Client: My target is a glutaredoxin family protein from Flavobacteriales, with this sequence: MKPLIEKLLLEDATIHKVKYDKEWFYNLDDIAFYLKEDLSEVDFIHLPMLIFDEEEIVKCSTFEEIQRGRKEAK

The starting binder is a nanobody: EVQLVESGGGLVQPGGSLTLSCAASGSISSILQMAWYRQAPGKKRELVAGILRNSRTSYMDSVKGRFTISRDNAKNSVYLQMNSLRAEDTAVYYCAAVSGGSSLKIYWGQGTLVTVSS

Here is the predicted structure of the unmutated complex.
């Protein structure tokens, strides 16, 4: 399993993210592409995000939920 | 844990209106989002509308301008006002709550059928 470091996700401009309710939420599709992993078992919420200057509704998860879902899928 | 009770589905003519209701109970203080999803026969369940803790709303494109999600915090309830209904809106509608407790968890209601037919 590829190690994942949250600081690197925050610094990576290709990973869309938003801070909601004082927590960072990451675009789950962007994380899946970054890891080259199937994240279909990761719990998420739907959040509006600005993608190429358009607001889109996307599946998002916290770092903790991404790591938990990766572990359970394996 | 969260319990969701849906109501308001039924048979309606094209161009008609319905209001769906969803009441939440249990561990509701950790709810981050409430939403309506729908599933038509042979299709995947899809997000219809959502409302966040800060009251920001979101809608799928095909329902914008026709559907309105709203919340009554005193009753721990959300509503989906559906206007100008079309045959393609026919589906089982599910209330969902996303809890942020120790992990993100999605709770589902049992669903309520909306049929739009002449």
């Amino acid at each position: 399993m590829k190690p994942l470091i949250e600081k690197l996700l925050l610094e990576d401009a290709t990973i869309h993210k938003v801070k909601y309710d004082k927590e960072w939420f990451y675009n789950l599709d962007d994380i899946a592409f970054y890891l080259k992993e199937d994240l279909s078992e990761v719990d998420f919420i739907h959040l509006p995000m600005l993608i190429f200057d358009e607001e889109e509704i996307v599946k998002c998860s916290t770092f903790e939920e991404i790591q938990r879902g990766r572990k359970e899928a394996k | 844990e969260v319990q969701l009770v849906e109501s308001g589905g039924g048979l309606v003519q094209p161009g008609g209106s319905l209001t769906l209701s969803c009441a939440a109970s249990g561990s509701i203080s950790s709810i981050l989002q409430m939403a309506w999803y729908r599933q038509a026969p042979g299709k995947k369940r899809e997000l219809v509308a959502g409302i966040l803790r800060n009251s920001r709303t979101s809608y799928m494109d095909s329902v914008k301008g026709r559907f309105t999600i709203s919340r009554d915090n005193a009753k721990n309830s959300v509503y989906l006002q559906m206007n100008s209904l079309r045959a393609e809106d026919t589906a089982v509608y599910y209330c969902a709550a996303v809890s942020g407790g120790s992990s993100l968890k999605i709770y589902w209601g049992q669903g309520t059928l909306v049929t739009v037919s002449s």

Where does it sit?

Consultant: On strands carrying target Y20 and F44 to P48, and a helix carrying E65 and R68. Numbering is sequential along each chain, not an antibody scheme. All structures and outcomes here are computed predictions, untested by experiment.

Client: The first candidate is S103L in CDR3, where the serine only grazes target E65 and R68. Is it a better binder?

Consultant: No, it is predicted to be far poorer. No reliable pose emerges, so contacts cannot explain why. The start remains the parent sequence, the best design so far.

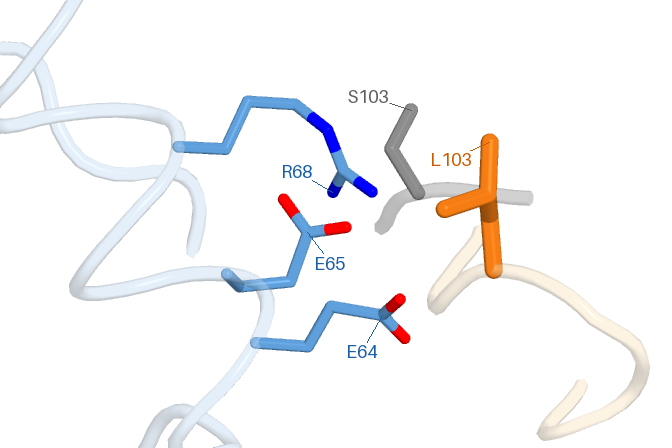
S103L near target E64, E65 and R68, with the old side chain gray, the new one orange and target residues blue. Here and below, any dashes link polar atoms that lie close in one sampled model; the text follows the consensus of the predictions, so the two can differ.

Client: Binder L104 rests against target D43, F44 and E65, with a backbone hydrogen bond to E65, while K105 has no steady partner. Does L104G/K105E hold the target more firmly?

Consultant: Much less firmly, by prediction, and with no settled pose. Glycine removes the leucine's packing surface, and glutamate may be repelled by this acidic patch, but their effects cannot be separated.

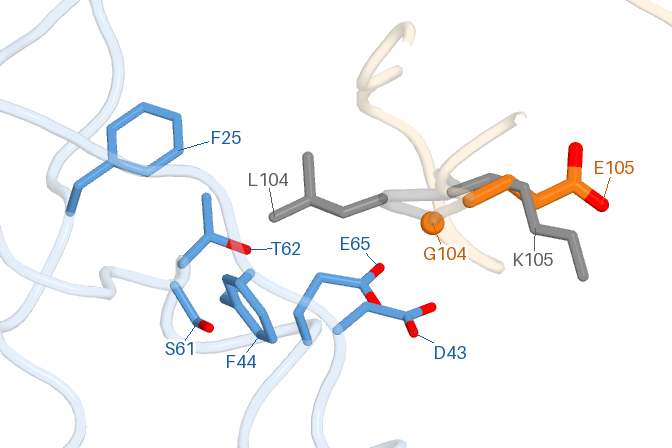
L104G/K105E laid onto the parent pose, near target D43, F44 and E65.

Client: In CDR3, S99 has no lasting target contact, and the backbone of S102 hydrogen-bonds to target R68. How does S99T/S102L affect the bound state?

Consultant: It is predicted to be stabilised, and this becomes the parent sequence. T99 still has no steady partner and L102 only brushes R68, while binder L104 trades packing against target D43 for S61. The loop may settle differently, though neither substitution can be credited alone.

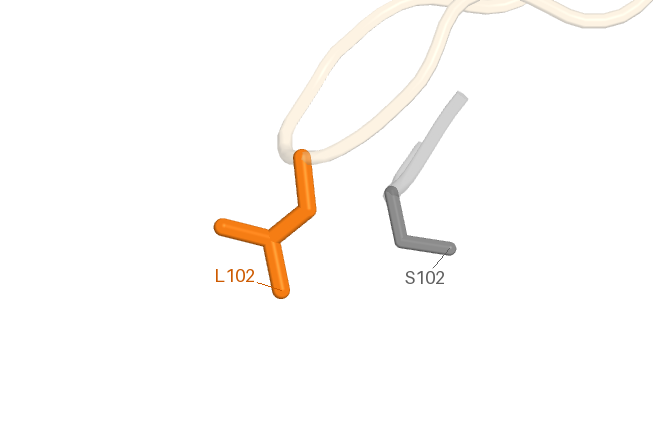
S102L, with no target residue close enough to be drawn.

Client: R53 in CDR2 makes a salt bridge with target D21 and a backbone hydrogen bond to Y20, and binder S103 skims target E65 and R68. Would you keep R53K/S103T or drop it?

Consultant: Drop it; predicted binding suffers badly, and no dependable pose remains. Lysine keeps the charge but may miss arginine's geometry, or threonine's branch may disturb CDR3. Either could be responsible.

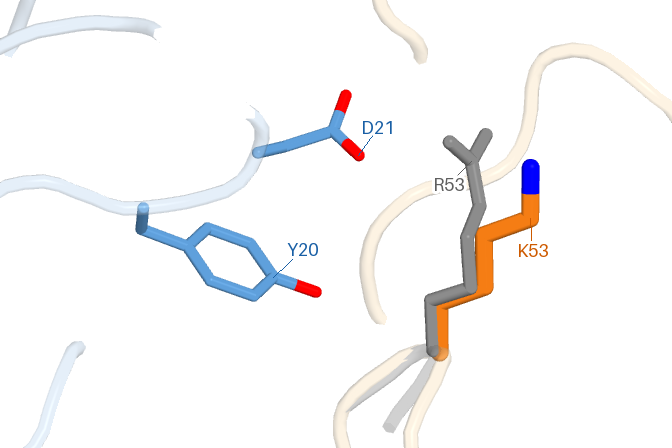
R53K laid onto the parent pose, near target Y20 and D21.

Client: R56 in CDR2 lies against target P48 and forms a salt bridge with E55. Would R56M raise or lower binding?

Consultant: Raise it, the predictions say, so it joins the parent sequence. M56 loses the bridge and hardly reaches P48. Binder Y37, L104 and I106 gain packing against target F44, I45 and D43 respectively, while L104 loses its backbone bond to E65. Closer packing elsewhere may outweigh the lost polar contacts.

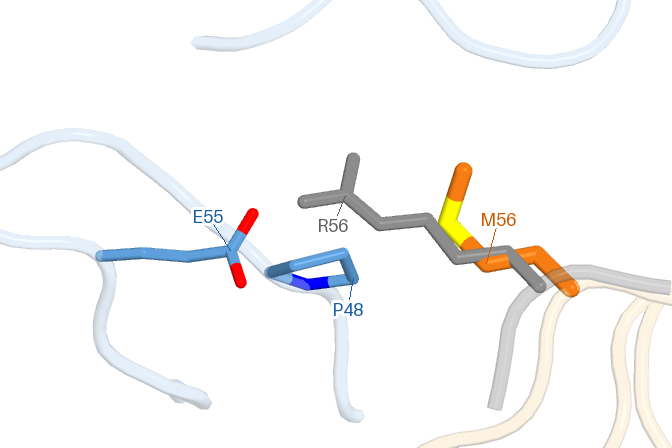
R56M beside target P48 and E55.

Client: Y59 in CDR2 has only a glancing contact with target I57. Is binding preserved with Y59H?

Consultant: Yes, predicted binding is essentially preserved, and the parent sequence stays. Histidine meets I57 just as lightly, which suggests a peripheral position.

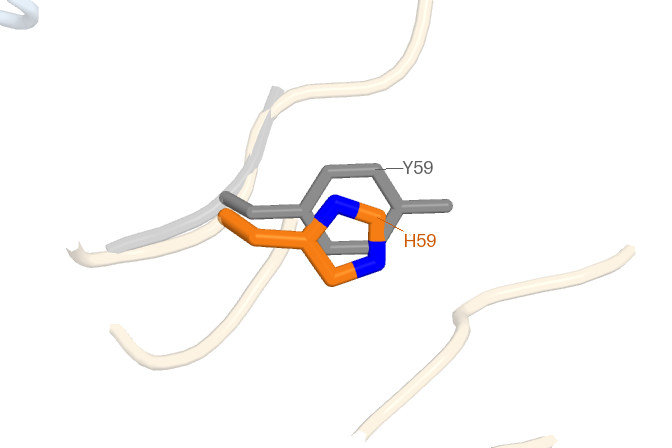
Y59H, with no target residue near enough to be drawn.

Client: Binder L52 nestles against target Y20 and L47, beside R53 with its bonds to target Y20 and D21. Is L52A/R53V a better binder?

Consultant: No, it is computed to be far poorer, with no credible placement. Shrinking a hydrophobic contact while removing a salt bridge plausibly leaves CDR2 little grip, though each substitution's share is unknown.

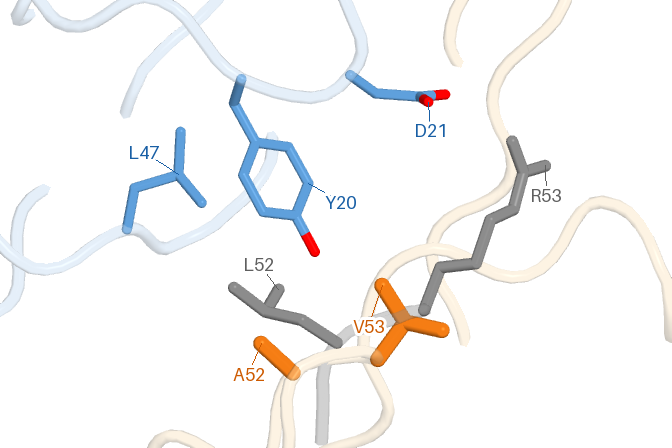
L52A/R53V beside target Y20, D21 and L47.

Client: Q33 in CDR1 lies against target I45 and hydrogen-bonds to the backbone of H46, while S58 in CDR2 contacts target I57. Does Q33E/S58D bind more firmly?

Consultant: No, it is expected to bind far less firmly, and its pose is uncertain. Glutamate lacks glutamine's hydrogen-bond donor, and two new negative charges may suit this acidic target poorly.

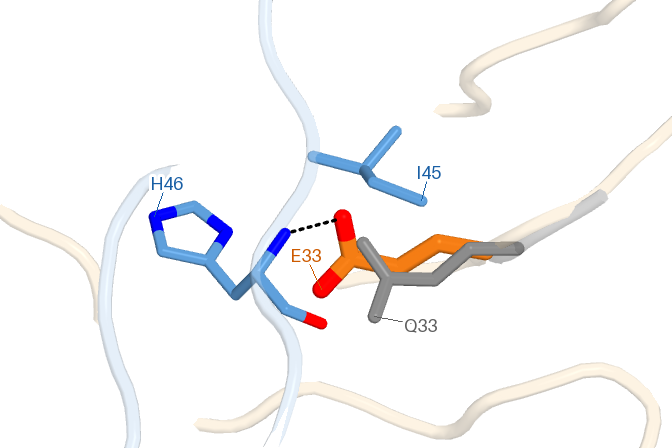
Q33E beside target I45 and H46.

Client: Q33P alone replaces that same partner of target I45 and H46. What happens to the bound state?

Consultant: It is strongly destabilised in the prediction, with no clear pose. Proline cannot make the side-chain hydrogen bond and may distort the backbone. Both candidates altered here are consistent with a need for glutamine's amide.

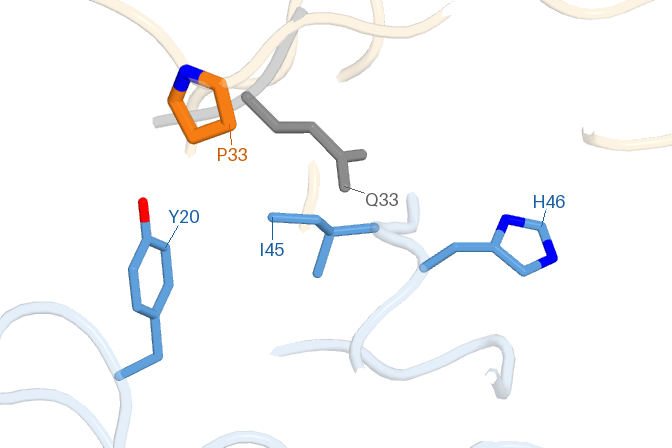
Q33P laid onto the parent pose, near target Y20, I45 and H46.

Client: L52I reshapes the leucine that sits against target Y20 and L47. Keep it or drop it?

Consultant: Drop it; modelled binding suffers greatly. Isoleucine retains L47 but loses Y20. It branches closer to the backbone, so shape seems to matter here beyond hydrophobicity.

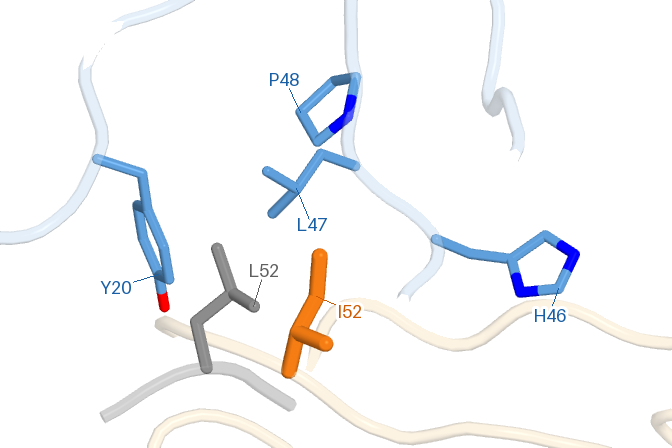
L52I among target Y20, H46, L47 and P48.

Client: N54 in CDR2 just brushes target Y20. Would N54V raise or lower binding?

Consultant: Lower it, according to the prediction. Valine packs against Y20, binder M56 settles onto target P48, and binder L104 regains its backbone bond to target E65 but loses I45. These contacts do not readily explain the decline.

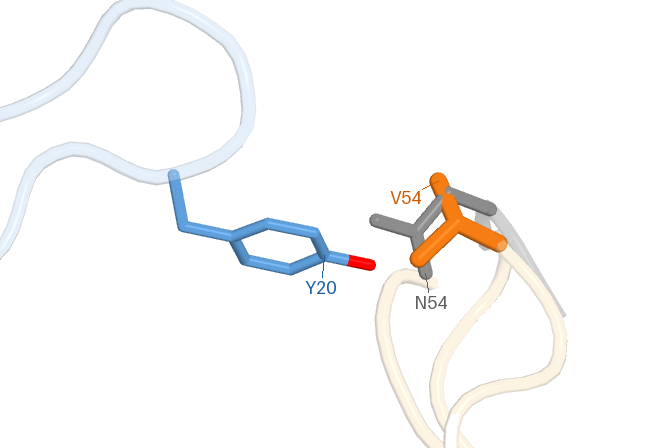
N54V beside target Y20.

Client: The parent sequence now carries R56M/S99T/S102L, and its S103 hydrogen-bonds to target E65. Is binding preserved with S103L in this setting?

Consultant: Preserved and improved, as modelled, making this the new parent sequence. L103 lies against target E64 and R68, probably along their side-chain carbons, and binder I106 gains a backbone hydrogen bond to target D43. The same substitution fares far worse in the starting design, so the intervening changes may position CDR3 to accommodate it.

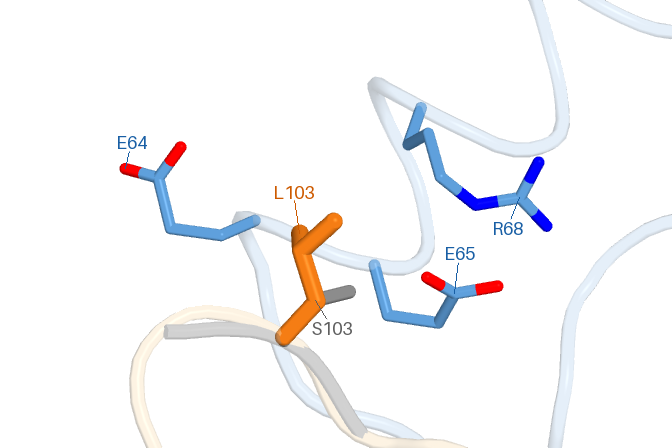
S103L beside target E64, E65 and R68.

Client: Binder L104 is now surrounded by target F25, F44, I45, S61 and E65. How does L104P affect the bound state?

Consultant: It is predicted to be severely destabilised, without a trustworthy pose. Proline probably cannot fill that largely hydrophobic pocket, and it also constrains the loop.

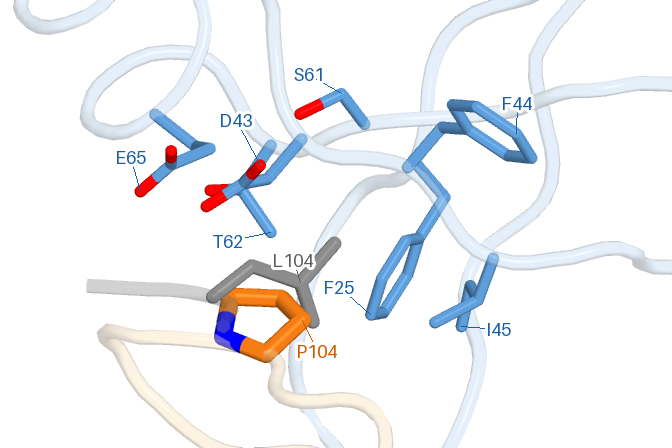
L104P among target F25, F44, I45, S61 and E65.

Client: L103K replaces the leucine lying along target E64 and R68. Would you keep it?

Consultant: No; computed binding falls sharply. Lysine keeps the packing against R68 but not E64. Binder L104 loses target I45, binder K105 loses a salt bridge to target D43, and I106 loses its backbone bond there. A nonpolar side chain at 103 may help seat the whole loop in this parent sequence.

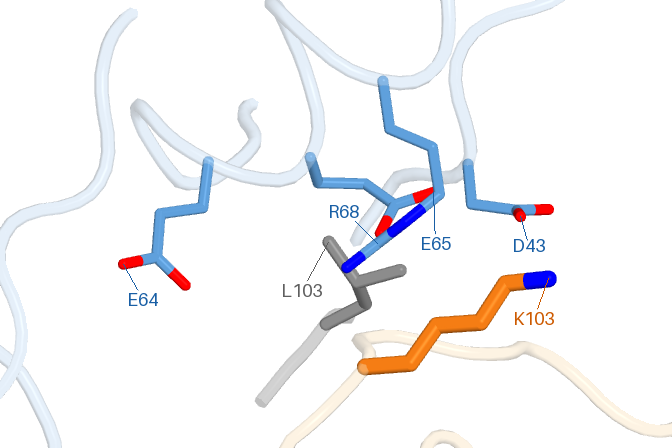
L103K with target D43, E64, E65 and R68.

Client: Would L104E, replacing the leucine amid target F25, F44 and I45, raise or lower binding?

Consultant: It is expected to lower it greatly, and no convincing pose appears. Burying a carboxylate among hydrophobic residues, close to target D43 and E65, is likely to be costly.

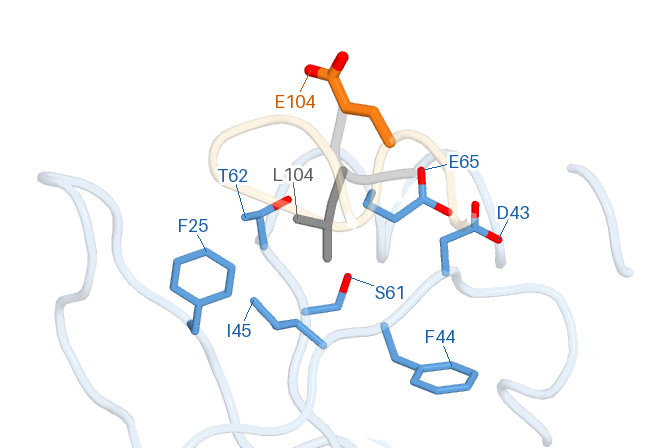
L104E laid onto the parent pose, near target F25, D43, F44, I45 and E65.

Client: L104Y/I106D changes that leucine along with I106, which contacts target D43 and F44 and bonds to D43 through its backbone. Is binding preserved?

Consultant: No, predicted binding is much reduced, and the pose is unresolved. Tyrosine may be too large for the pocket, and aspartate may repel D43; neither effect is isolated.

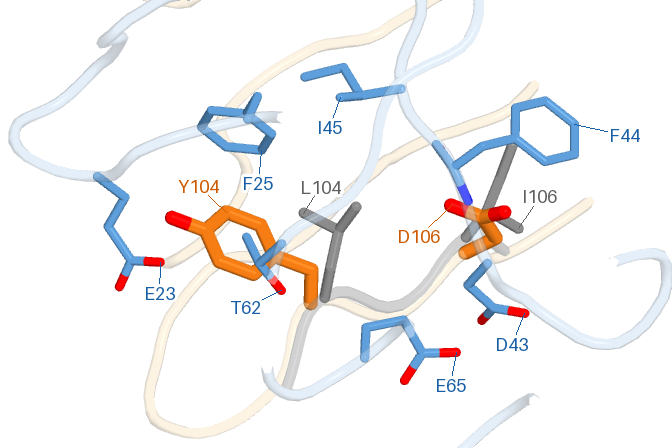
L104Y/I106D laid onto the parent pose, near target F25, D43, F44 and I45.

Client: Binder R53 bonds to target D21 and Y20, and binder S58 rests on target I57. Is R53I/S58V a better binder?

Consultant: No, it is predicted to be far poorer. I53 keeps the backbone bond to Y20 and packs against it, and V58 still meets I57, but the D21 salt bridge is gone. Binder K105 and I106 also lose their bonds to target D43, and framework W108 leaves target F44. Every candidate replacing R53 fares badly, suggesting arginine matters, but each carries a second substitution.

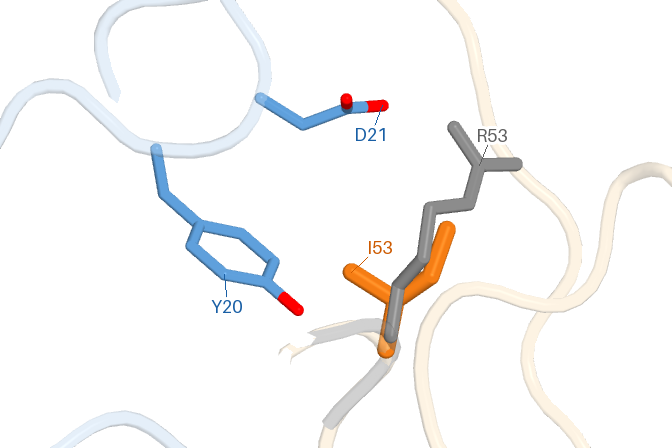
R53I beside target Y20 and D21.

Client: Which design is best overall?

Consultant: The one carrying R56M/S99T/S102L/S103L, which has a confidently modelled interface and is predicted to bind far better than the start. Its sequence is: EVQLVESGGGLVQPGGSLTLSCAASGSISSILQMAWYRQAPGKKRELVAGILRNSMTSYMDSVKGRFTISRDNAKNSVYLQMNSLRAEDTAVYYCAAVTGGLLLKIYWGQGTLVTVSS

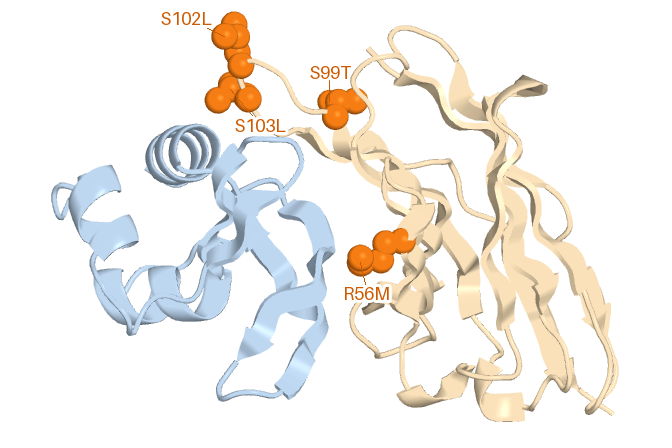
The final complex, with the target pale blue, the binder pale orange and side chains that differ from the start as orange spheres.

Client: What does this target want from a binder?

Consultant: The predictions favour a hydrophobic CDR3: L104 in the pocket by target F25, F44 and I45, I106 against F44, and K105 paired with target D43. Leucine at binder 103 suits the target helix when R56M/S99T/S102L is present.

They also favour glutamine at binder 33 for the backbone of target H46, leucine at 52 for target Y20 and L47, and probably arginine at 53 for target D21. Binder framework residues Y37, L47 and W108 together cover target F44 and H46. Methionine is preferred to arginine at binder 56, while 59 tolerates histidine.

They argue against proline at binder 33 or 104, acidic side chains facing target D43 and E65, lysine at 103, and branching near the backbone at 52 or 54, even where it adds packing.